# Mutating an antibody Fv against an acyl carrier protein

Target, acyl carrier protein from a candidate division NC10 bacterium: MQAMKEQYSPMADGGTSYETILKDIFARLEPHAKSGRELSESTDLNRDLNLDSLAVMELMFELEDRFNISVPMNLLPEVSTIGDLAKLVQRIEARRR

Starting Fv: VH: EVQLVESGGGLVQPGGSLRLSCAASGFTFRLYRMHWVRQAPGKGLEWVGLIRTSSGKTIYDPKFQDRATISADNSKNTAYLQMNSLRAEDTAVYYCARESETGLDYWGQGTLVTVSS VL: DIQMTQSPSSLSASVGDRVTITCRASRDIDGLLNWYQQKPGKAPKVLIYYASNLAEGVPSRFSGSGSGTDYTLTISSLQPEDFATYYCLQDDDGVFTFGQGTKVEIK

This is the structural model for those sequences.
Amino acid sequence: MQAMKEQYSPMADGGTSYETILKDIFARLEPHAKSGRELSESTDLNRDLNLDSLAVMELMFELEDRFNISVPMNLLPEVSTIGDLAKLVQRIEARRR
Amino acid sequence: EVQLVESGGGLVQPGGSLRLSCAASGFTFRLYRMHWVRQAPGKGLEWVGLIRTSSGKTIYDPKFQDRATISADNSKNTAYLQMNSLRAEDTAVYYCARESETGLDYWGQGTLVTVSS
Amino acid sequence: DIQMTQSPSSLSASVGDRVTITCRASRDIDGLLNWYQQKPGKAPKVLIYYASNLAEGVPSRFSGSGSGTDYTLTISSLQPEDFATYYCLQDDDGVFTFGQGTKVEIK
């Protein structure tokens, strides 16, 4: 048998795709979108959506429940945008599987 | 200022139970995870578990999963640890601690539980 | 479960010495490691978080380094008040695991 080219992808490990996580976050944040603005992965949680630290923590806890993860708080200072949040959720879920 | 105060320690018999309280003040309790950590006399630190106070979701070290229960009452800013089926090796100082981005940044003074016949 | 092996278990050193304490994880923990100091009769106090960040109010003689499985706490010039036991703590797998501790004694 020839060795596989090691064609493992992150998706083969059973993790949730970045895009799926991103869509979930967009849906949760739609009520916070300002009139005439669309959400994107570059949308800043504080600057663009006016979420204070309490609201960001509550959002993180909702995502913990949705994806059944536990997020070390050491990682939260690196989250500024929706994309940052989605990457963090994906990273933690992948390591817990 | 952040303060955590454990209470409820004391002498218990083998096979008995304990229920410890951790009264918190000086921060928004439901935004944090609260931890229980214990230390047997002359021994190292041992993590028992945590609670996310906003939801009541808990995680335990597997060693304690079957006999420890962590809970919280947000109206009282208080976390609890109950342990059943106590044995001599459960004799320890029990600490509660708050988890922030800097780790377990505030700890209570600890409360001693002695399990002796 | 992630095992944490901390070494040495104890050491004696003189004031002014450089002290190095290591923790090794049984697998890559991606820098999710903190260091704590505990003085006799007191609760632990965080020194270093996320492998290398100095906690508020901690003297600059303390530093942390490492990645992957191997992590180090260094005290660049030991002071009399550094007599304590030091613990590492990993939190990469949702379960928090302490090393067994390193007791530092001042000669």
């Amino acid at each position: 048998m020839q060795a596989m080219k090691e064609q493992y992808s992150p998706m083969a490990d059973g993790g949730t795709s970045y895009e799926t996580i991103l869509k979930d976050i967009f849906a949760r944040l739609e009520p916070h979108a300002k009139s005439g603005r669309e959400l994107s992965e570059s949308t800043d949680l504080n600057r663009d959506l006016n979420l204070d630290s309490l609201a960001v923590m509550e959002l993180m806890f909702e995502l913990e429940d949705r994806f059944n993860i536990s997020v070390p708080m050491n990682l939260l200072p690196e989250v500024s945008t929706i994309g940052d949040l989605a990457k963090l959720v994906q990273r933690i879920e992948a390591r817990r599987r | 200022e952040v303060q955590l105060v454990e209470s409820g320690g004391g002498l218990v018999q083998p096979g008995g139970s304990l229920r410890l309280s951790c009264a918190a003040s000086g921060f928004t309790f439901r935004l944090y995870r609260m931890h229980w950590v214990r230390q047997a006399p002359g021994k190292g630190l041992e993590w028992v578990g945590l609670i996310r106070t906003s939801s009541g979701k808990t995680i335990y070290d597997p060693k304690f999963q079957d006999r420890a229960t962590i809970s919280a009452d947000n109206s009282k800013n208080t976390a609890y640890l109950q342990m059943n089926s106590l044995r001599a090796e459960d004799t320890a100082v029990y600490y509660c601690a708050r988890e922030s981005e800097t780790g377990l940044d505030y700890w209570g003074q600890g409360t001693l539980v002695t399990v002796s016949s | 479960d992630i095992q944490m092996t901390q070494s040495p278990s104890s050491l004696s050193a003189s004031v002014g010495d450089r002290v190095t304490i290591t923790c090794r994880a049984s697998r890559d923990i991606d820098g999710l490691l903190n260091w704590y100091q505990q003085k006799p009769g007191k609760a632990p106090k965080v020194l270093i978080y996320y492998a290398s960040n100095l906690a508020e109010g901690v003297p600059s003689r303390f530093s942390g380094s490492g990645s992957g499985t191997d992590y180090t706490l260094t005290i660049s010039s030991l002071q009399p008040e550094d007599f304590a036991t030091y613990y590492c703590l990993q939190d990469d797998d949702g379960v928090f695991t302490f090393g067994q501790g390193t007791k530092v004694e001042i000669k």

The site spanned L54 to E78 and included R91 and R95, mixing hydrophobic side chains such as F61, M73 and L75 with acidic ones such as E58, E64 and D65. Target residues carry no prefix; H: and L: mark the binder's heavy and light chains, each numbered sequentially. All structures and binding effects were computed, not measured.

## H:L31S + H:G103D

H:L31 rested against L54 and M57, while H:G103 grazed N74. Incorporating both mutations was predicted to leave affinity about the same, and the starting design stayed. The new residues made only glancing contacts. H:R30 lost its salt bridge to E58 while H:R33 gained one to E64, possibly compensating.

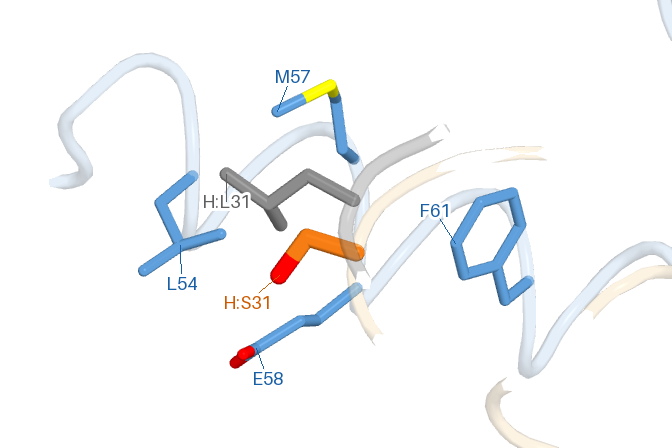
H:L31S near L54, M57, E58 and F61, with the old side chain gray, the new one orange and target residues blue. Each close-up shows one of several predicted models, with close polar atoms joined by dashes; the description keeps to bonds found in a majority of the models.

## H:R52V

H:R52 lay against F61 and formed salt bridges with E64 and D65. The mutant was predicted to bind more tightly and became the best design so far. Valine kept the F61 contact without the bridges, and H:K57 gained a hydrogen bond to the I69 backbone. A compact hydrophobe may suit the F61 ring better than a long, charged side chain.

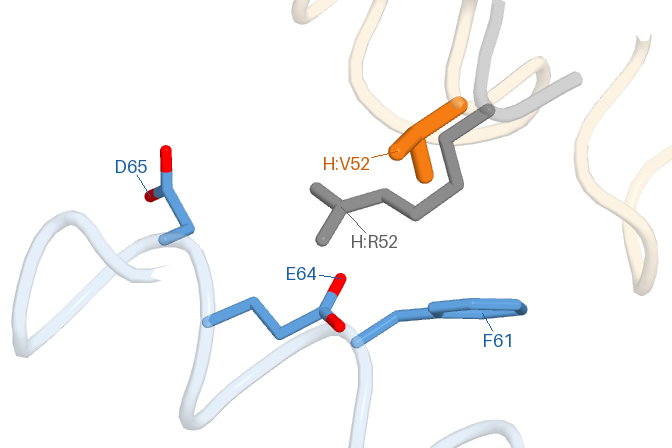
H:R52V with F61, E64 and D65.

## H:Y32W + H:E99I

H:Y32 brushed F61; H:E99 contacted M73 and hydrogen-bonded to its backbone. The pair appeared highly detrimental to predicted binding and was dropped. Tryptophan found no steady contact, and isoleucine touched M73 without the hydrogen bond. Bonds to I69, S70 and N74 also vanished, suggesting a wider disturbance from either mutation or both.

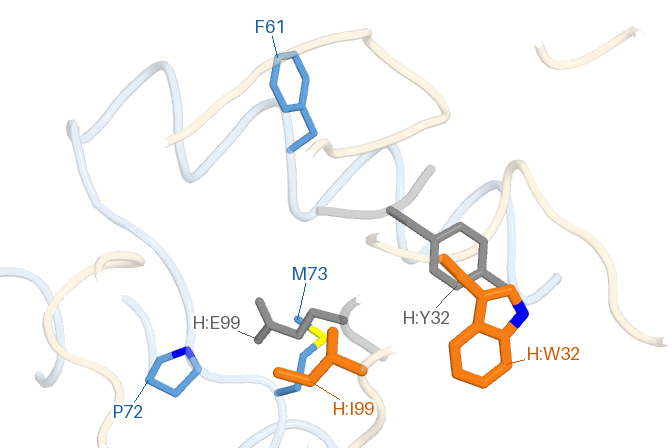
H:E99I and H:Y32W with F61, P72 and M73.

## H:E99Y

The same glutamate beside M73 was changed alone. The modelled grip loosened greatly, and the mutant was discarded. Tyrosine preserved both the contact and the hydrogen bond, so the contacts did not explain the loss. Glutamate's charge or slimmer shape may matter here.

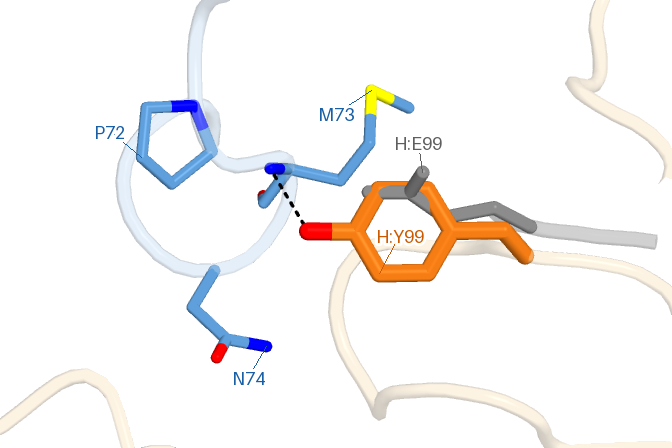
H:E99Y with P72, M73 and N74.

## L:D30W + L:N34Y

L:D30 formed a salt bridge with R91, and L:N34 a hydrogen bond with N74. With these mutations, the predicted complex seemed far more loosely bound, so neither was kept. Tryptophan lay against R91 and R95, and tyrosine still bonded to N74, but H:E99 lost its bond to M73. Lost charge pairing or added bulk could have been responsible.

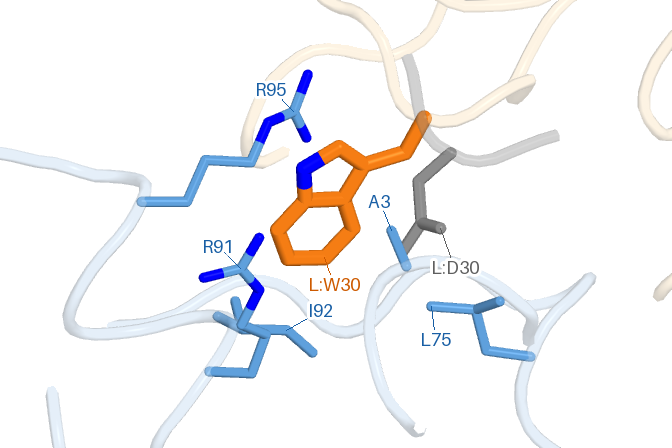
L:D30W with A3, L75, R91, I92 and R95.

## H:L31N + L:Y49L

H:L31 contacted L54, and the framework residue L:Y49 skimmed N74. Incorporating the pair sharply reduced predicted affinity, and it was set aside. Asparagine reached L54 and M57, and leucine still skimmed N74. However, H:E101 and L:Y50 lost interactions with N74, and L:L32 left P72. L:Y49 may have supported its neighbours, though its role was not isolated.

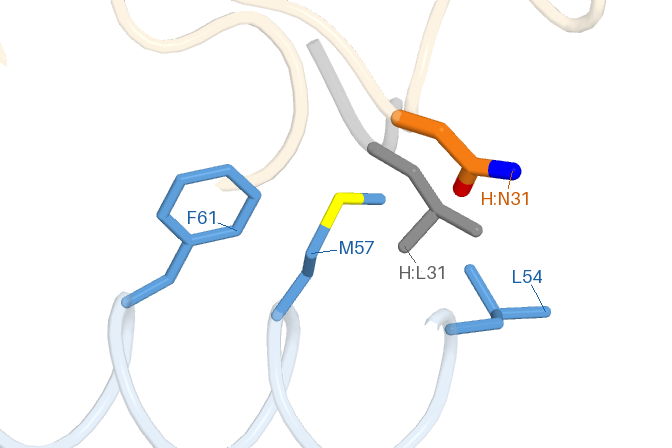
H:L31N with L54, M57 and F61.

## H:L31G + L:Y50T

H:L31 sat against L54; L:Y50 covered N74, L75 and E78, hydrogen-bonding to E78. This mutant was predicted to bind more loosely than the best design so far, which stood. Both replacements made only faint contact. Since serine at H:31 had been tolerated in another pair, losing the tyrosine was the likelier cause.

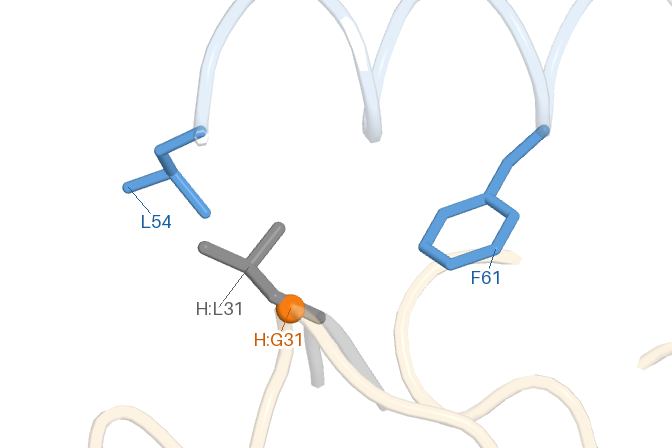
H:L31G with L54 and F61.

## H:S54Y + H:E101V

H:S54 scarcely reached F61. H:E101 touched P77 and bonded through its backbone to N74. The pair appeared beneficial to predicted binding and was carried forward. Tyrosine spread over E58, F61 and E62, hydrogen-bonding to E62. Valine kept the backbone bond and met M73, L76 and P77, although H:E99 lost its bond to M73. Both plausibly buried more hydrophobic surface, and their contributions could not be separated.

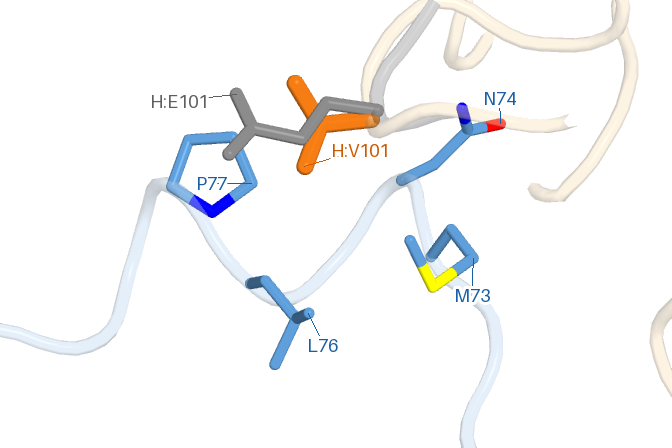
H:E101V with M73, N74, L76 and P77.

## H:E99W + H:G103L

H:E99 still contacted M73, and H:G103 lay at the edge of N74. The predicted grip became much weaker, and both mutations were rejected. No reliable binding geometry emerged, so contacts could not be assigned. The result fitted the earlier losses on replacing H:E99, though leucine may have contributed.

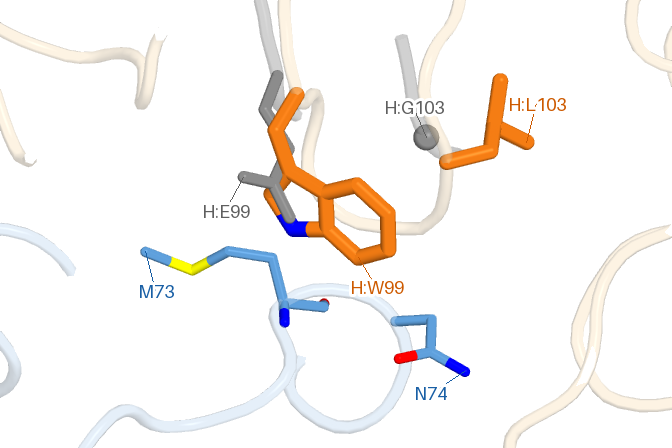
H:E99W and H:G103L with M73 and N74.

## H:Y54L + L:Y50S

H:Y54 spanned E58, F61 and E62; L:Y50 engaged N74, L75 and E78. With both replaced, the modelled complex seemed more loosely bound, and the tyrosines stayed. Leucine retained E58 and F61 but lost E62, serine merely brushed N74, and H:R33 let go of E64, V71 and M73. Shorter reach at either position was a plausible cause.

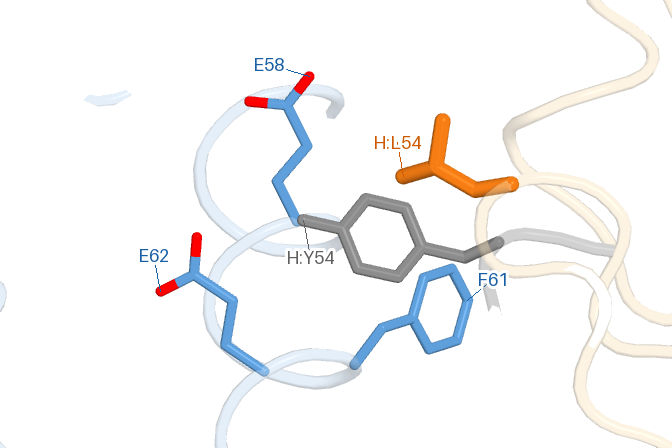
H:Y54L with E58, F61 and E62.

## L:Y50I

L:Y50, which contacted L75 and hydrogen-bonded to N74 and E78, was changed alone. Incorporating isoleucine lowered predicted affinity, and it was not retained. It touched only N74, without hydrogen bonds, and H:R33 lost the same interactions again. Hydrophobicity alone apparently could not replace a long side chain with a polar tip.

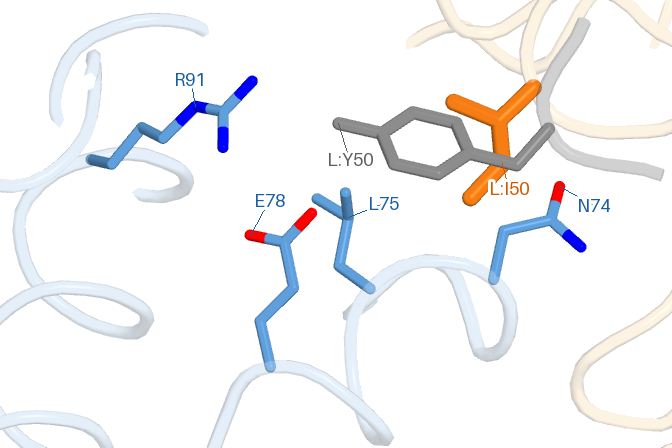
L:Y50I with N74, L75, E78 and R91.

## H:K57R + L:D93Y

H:K57 hydrogen-bonded to the I69 backbone, while L:D93 had no stable target contact. The mutant was predicted to bind more tightly and became the best design so far. Arginine kept that bond and added one to N68; tyrosine settled against P72, I92 and R95. Either gain, or both, may have outweighed the loss of the salt bridge between L:D30 and R91.

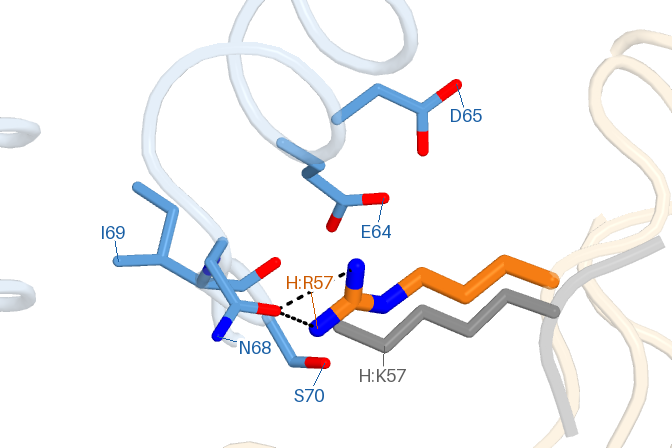
H:K57R with E64, D65, N68, I69 and S70.

## H:R30W + L:D91I

H:R30 formed a salt bridge with E58, and L:D91 touched P72. The pair appeared severely detrimental to predicted binding and was dropped. Tryptophan made only marginal contact. Isoleucine reached P72 and N74, but L:Y93 lost P72 and I92, and L:Y50 lost its backbone bond to N74. Isoleucine may have displaced its neighbours, although the lost bridge could also have counted.

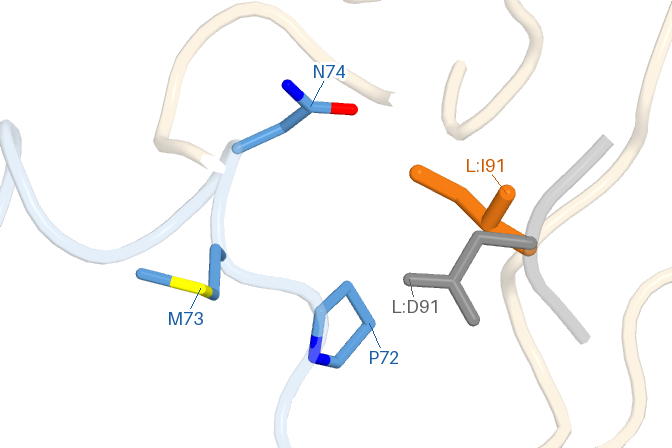
L:D91I with P72, M73 and N74.

## H:S55L + L:L33Y

H:S55 lightly touched D65, as L:L33 did N74. The modelled grip stayed about the same, and neither mutation was adopted. Leucine met E62 and D65, tyrosine remained peripheral, and L:Y50 lost its backbone bond to N74. A hydrophobe probably had little to gain between acidic side chains.

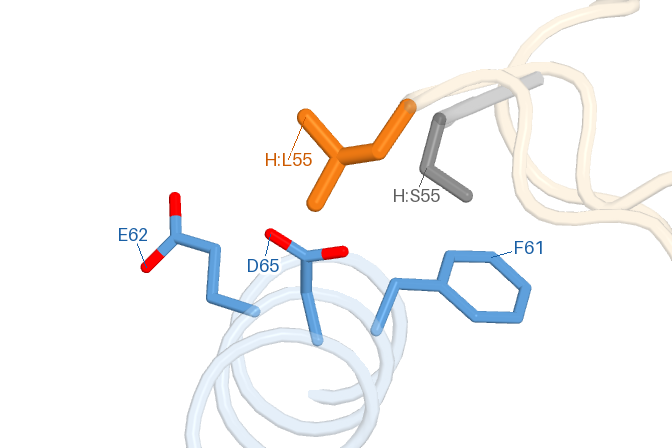
H:S55L with F61, E62 and D65.

## L:D91W

The aspartate beside P72 was changed alone. With tryptophan, the predicted complex seemed much more loosely bound, so aspartate stayed. The ring contacted P72 and N74 and hydrogen-bonded to N74. L:Y50 lost its backbone bond there, but the preceding mutant had tolerated that, leaving the contacts an incomplete explanation. As with isoleucine, added bulk or lost charge was a possible cause.

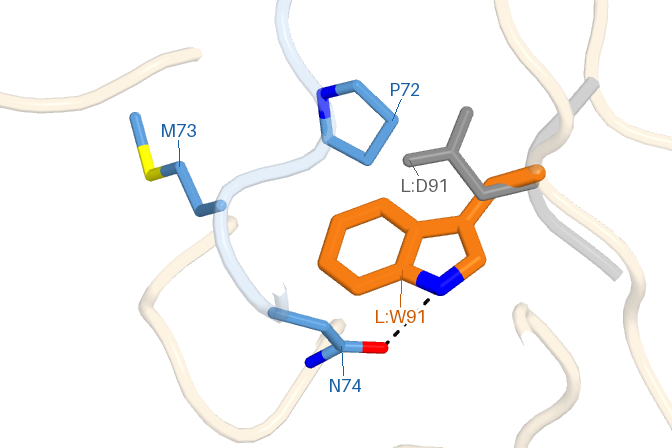
L:D91W with P72, M73 and N74.

## H:R30F + H:V52F

H:R30 paired with E58, and H:V52 rested against F61. Incorporating both phenylalanines was predicted to cut affinity greatly, and they were discarded. H:F30 only skimmed E58 and F61, while H:F52 left F61 for E64 and S70. The ring at H:52 may have been too large, but the salt bridge was lost at the same time.

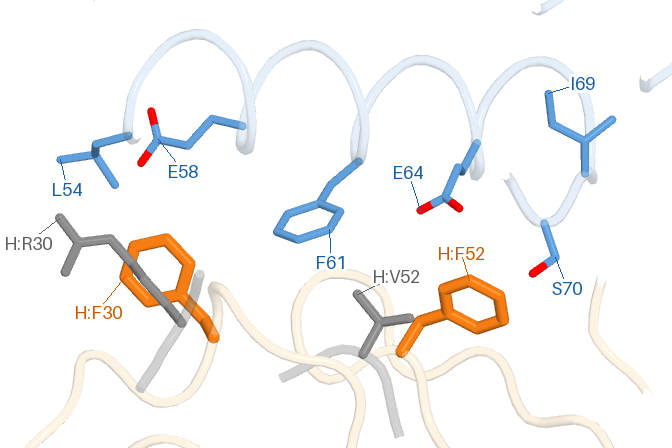
H:V52F and H:R30F with L54, E58, F61, E64, I69 and S70.

## H:Y54K + L:Y50R

H:Y54 contacted E58, F61 and E62; L:Y50 contacted N74, L75 and E78. This mutant was predicted to bind about as well as the best design so far, which was retained. Lysine formed a salt bridge with E58, and arginine formed one with E78 while keeping the backbone bond to N74. Charge pairing plausibly offset the lost aromatic contacts.

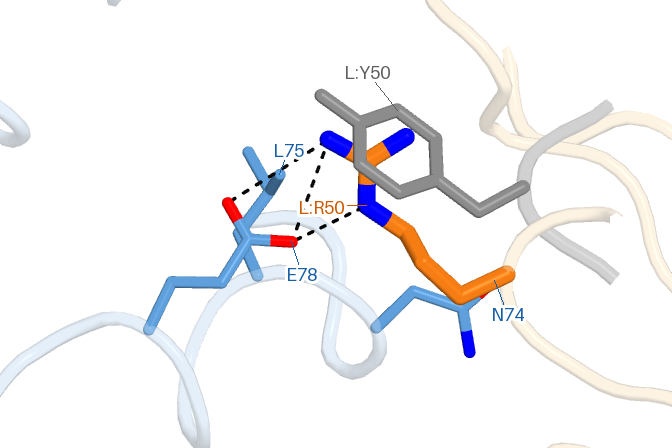
L:Y50R with N74, L75 and E78.

## The resulting design

The best design overall carried H:R52V + H:S54Y + H:E101V + H:K57R + L:D93Y. It had a confidently modelled interface and was predicted to bind far better than the start.

Final Fv: VH: EVQLVESGGGLVQPGGSLRLSCAASGFTFRLYRMHWVRQAPGKGLEWVGLIVTYSGRTIYDPKFQDRATISADNSKNTAYLQMNSLRAEDTAVYYCARESVTGLDYWGQGTLVTVSS VL: DIQMTQSPSSLSASVGDRVTITCRASRDIDGLLNWYQQKPGKAPKVLIYYASNLAEGVPSRFSGSGSGTDYTLTISSLQPEDFATYYCLQDDYGVFTFGQGTKVEIK

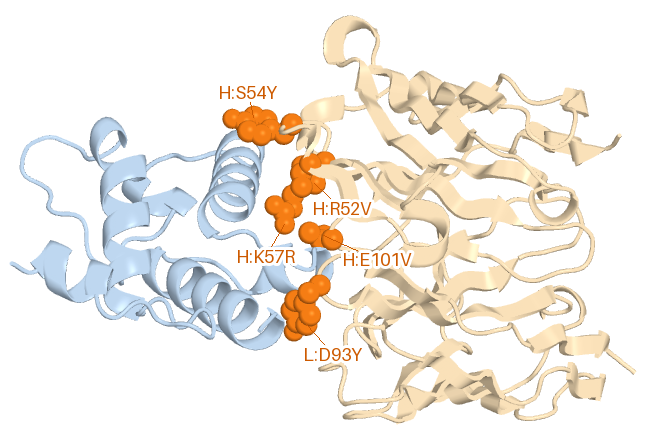
The whole final complex, with the target pale blue, the binder pale orange and side chains that differ from the start as orange spheres.

## What the target wants

The predictions favored compact hydrophobes on the nonpolar patches: H:V52 against F61, and H:V101 against M73 and P77. They favored long side chains with polar tips at H:54 and L:50, facing E58/E62 and N74/E78; tyrosines served, and a lysine and arginine pair did about as well. H:R57 at the N68–I69 loop and L:Y93 against P72, I92 and R95 extended the interface. Of the adopted mutations, only H:R52V was tested alone.

The models also favored keeping H:E99 and L:D91. H:R33 at E64 and H:R30 at E58 supplied charge pairing, although the former was never mutated and the latter only in pairs. The predictions argued against bulky or hydrophobic replacements at H:99 and L:91, short side chains at L:50 and, less certainly, aromatics at H:30 and H:52.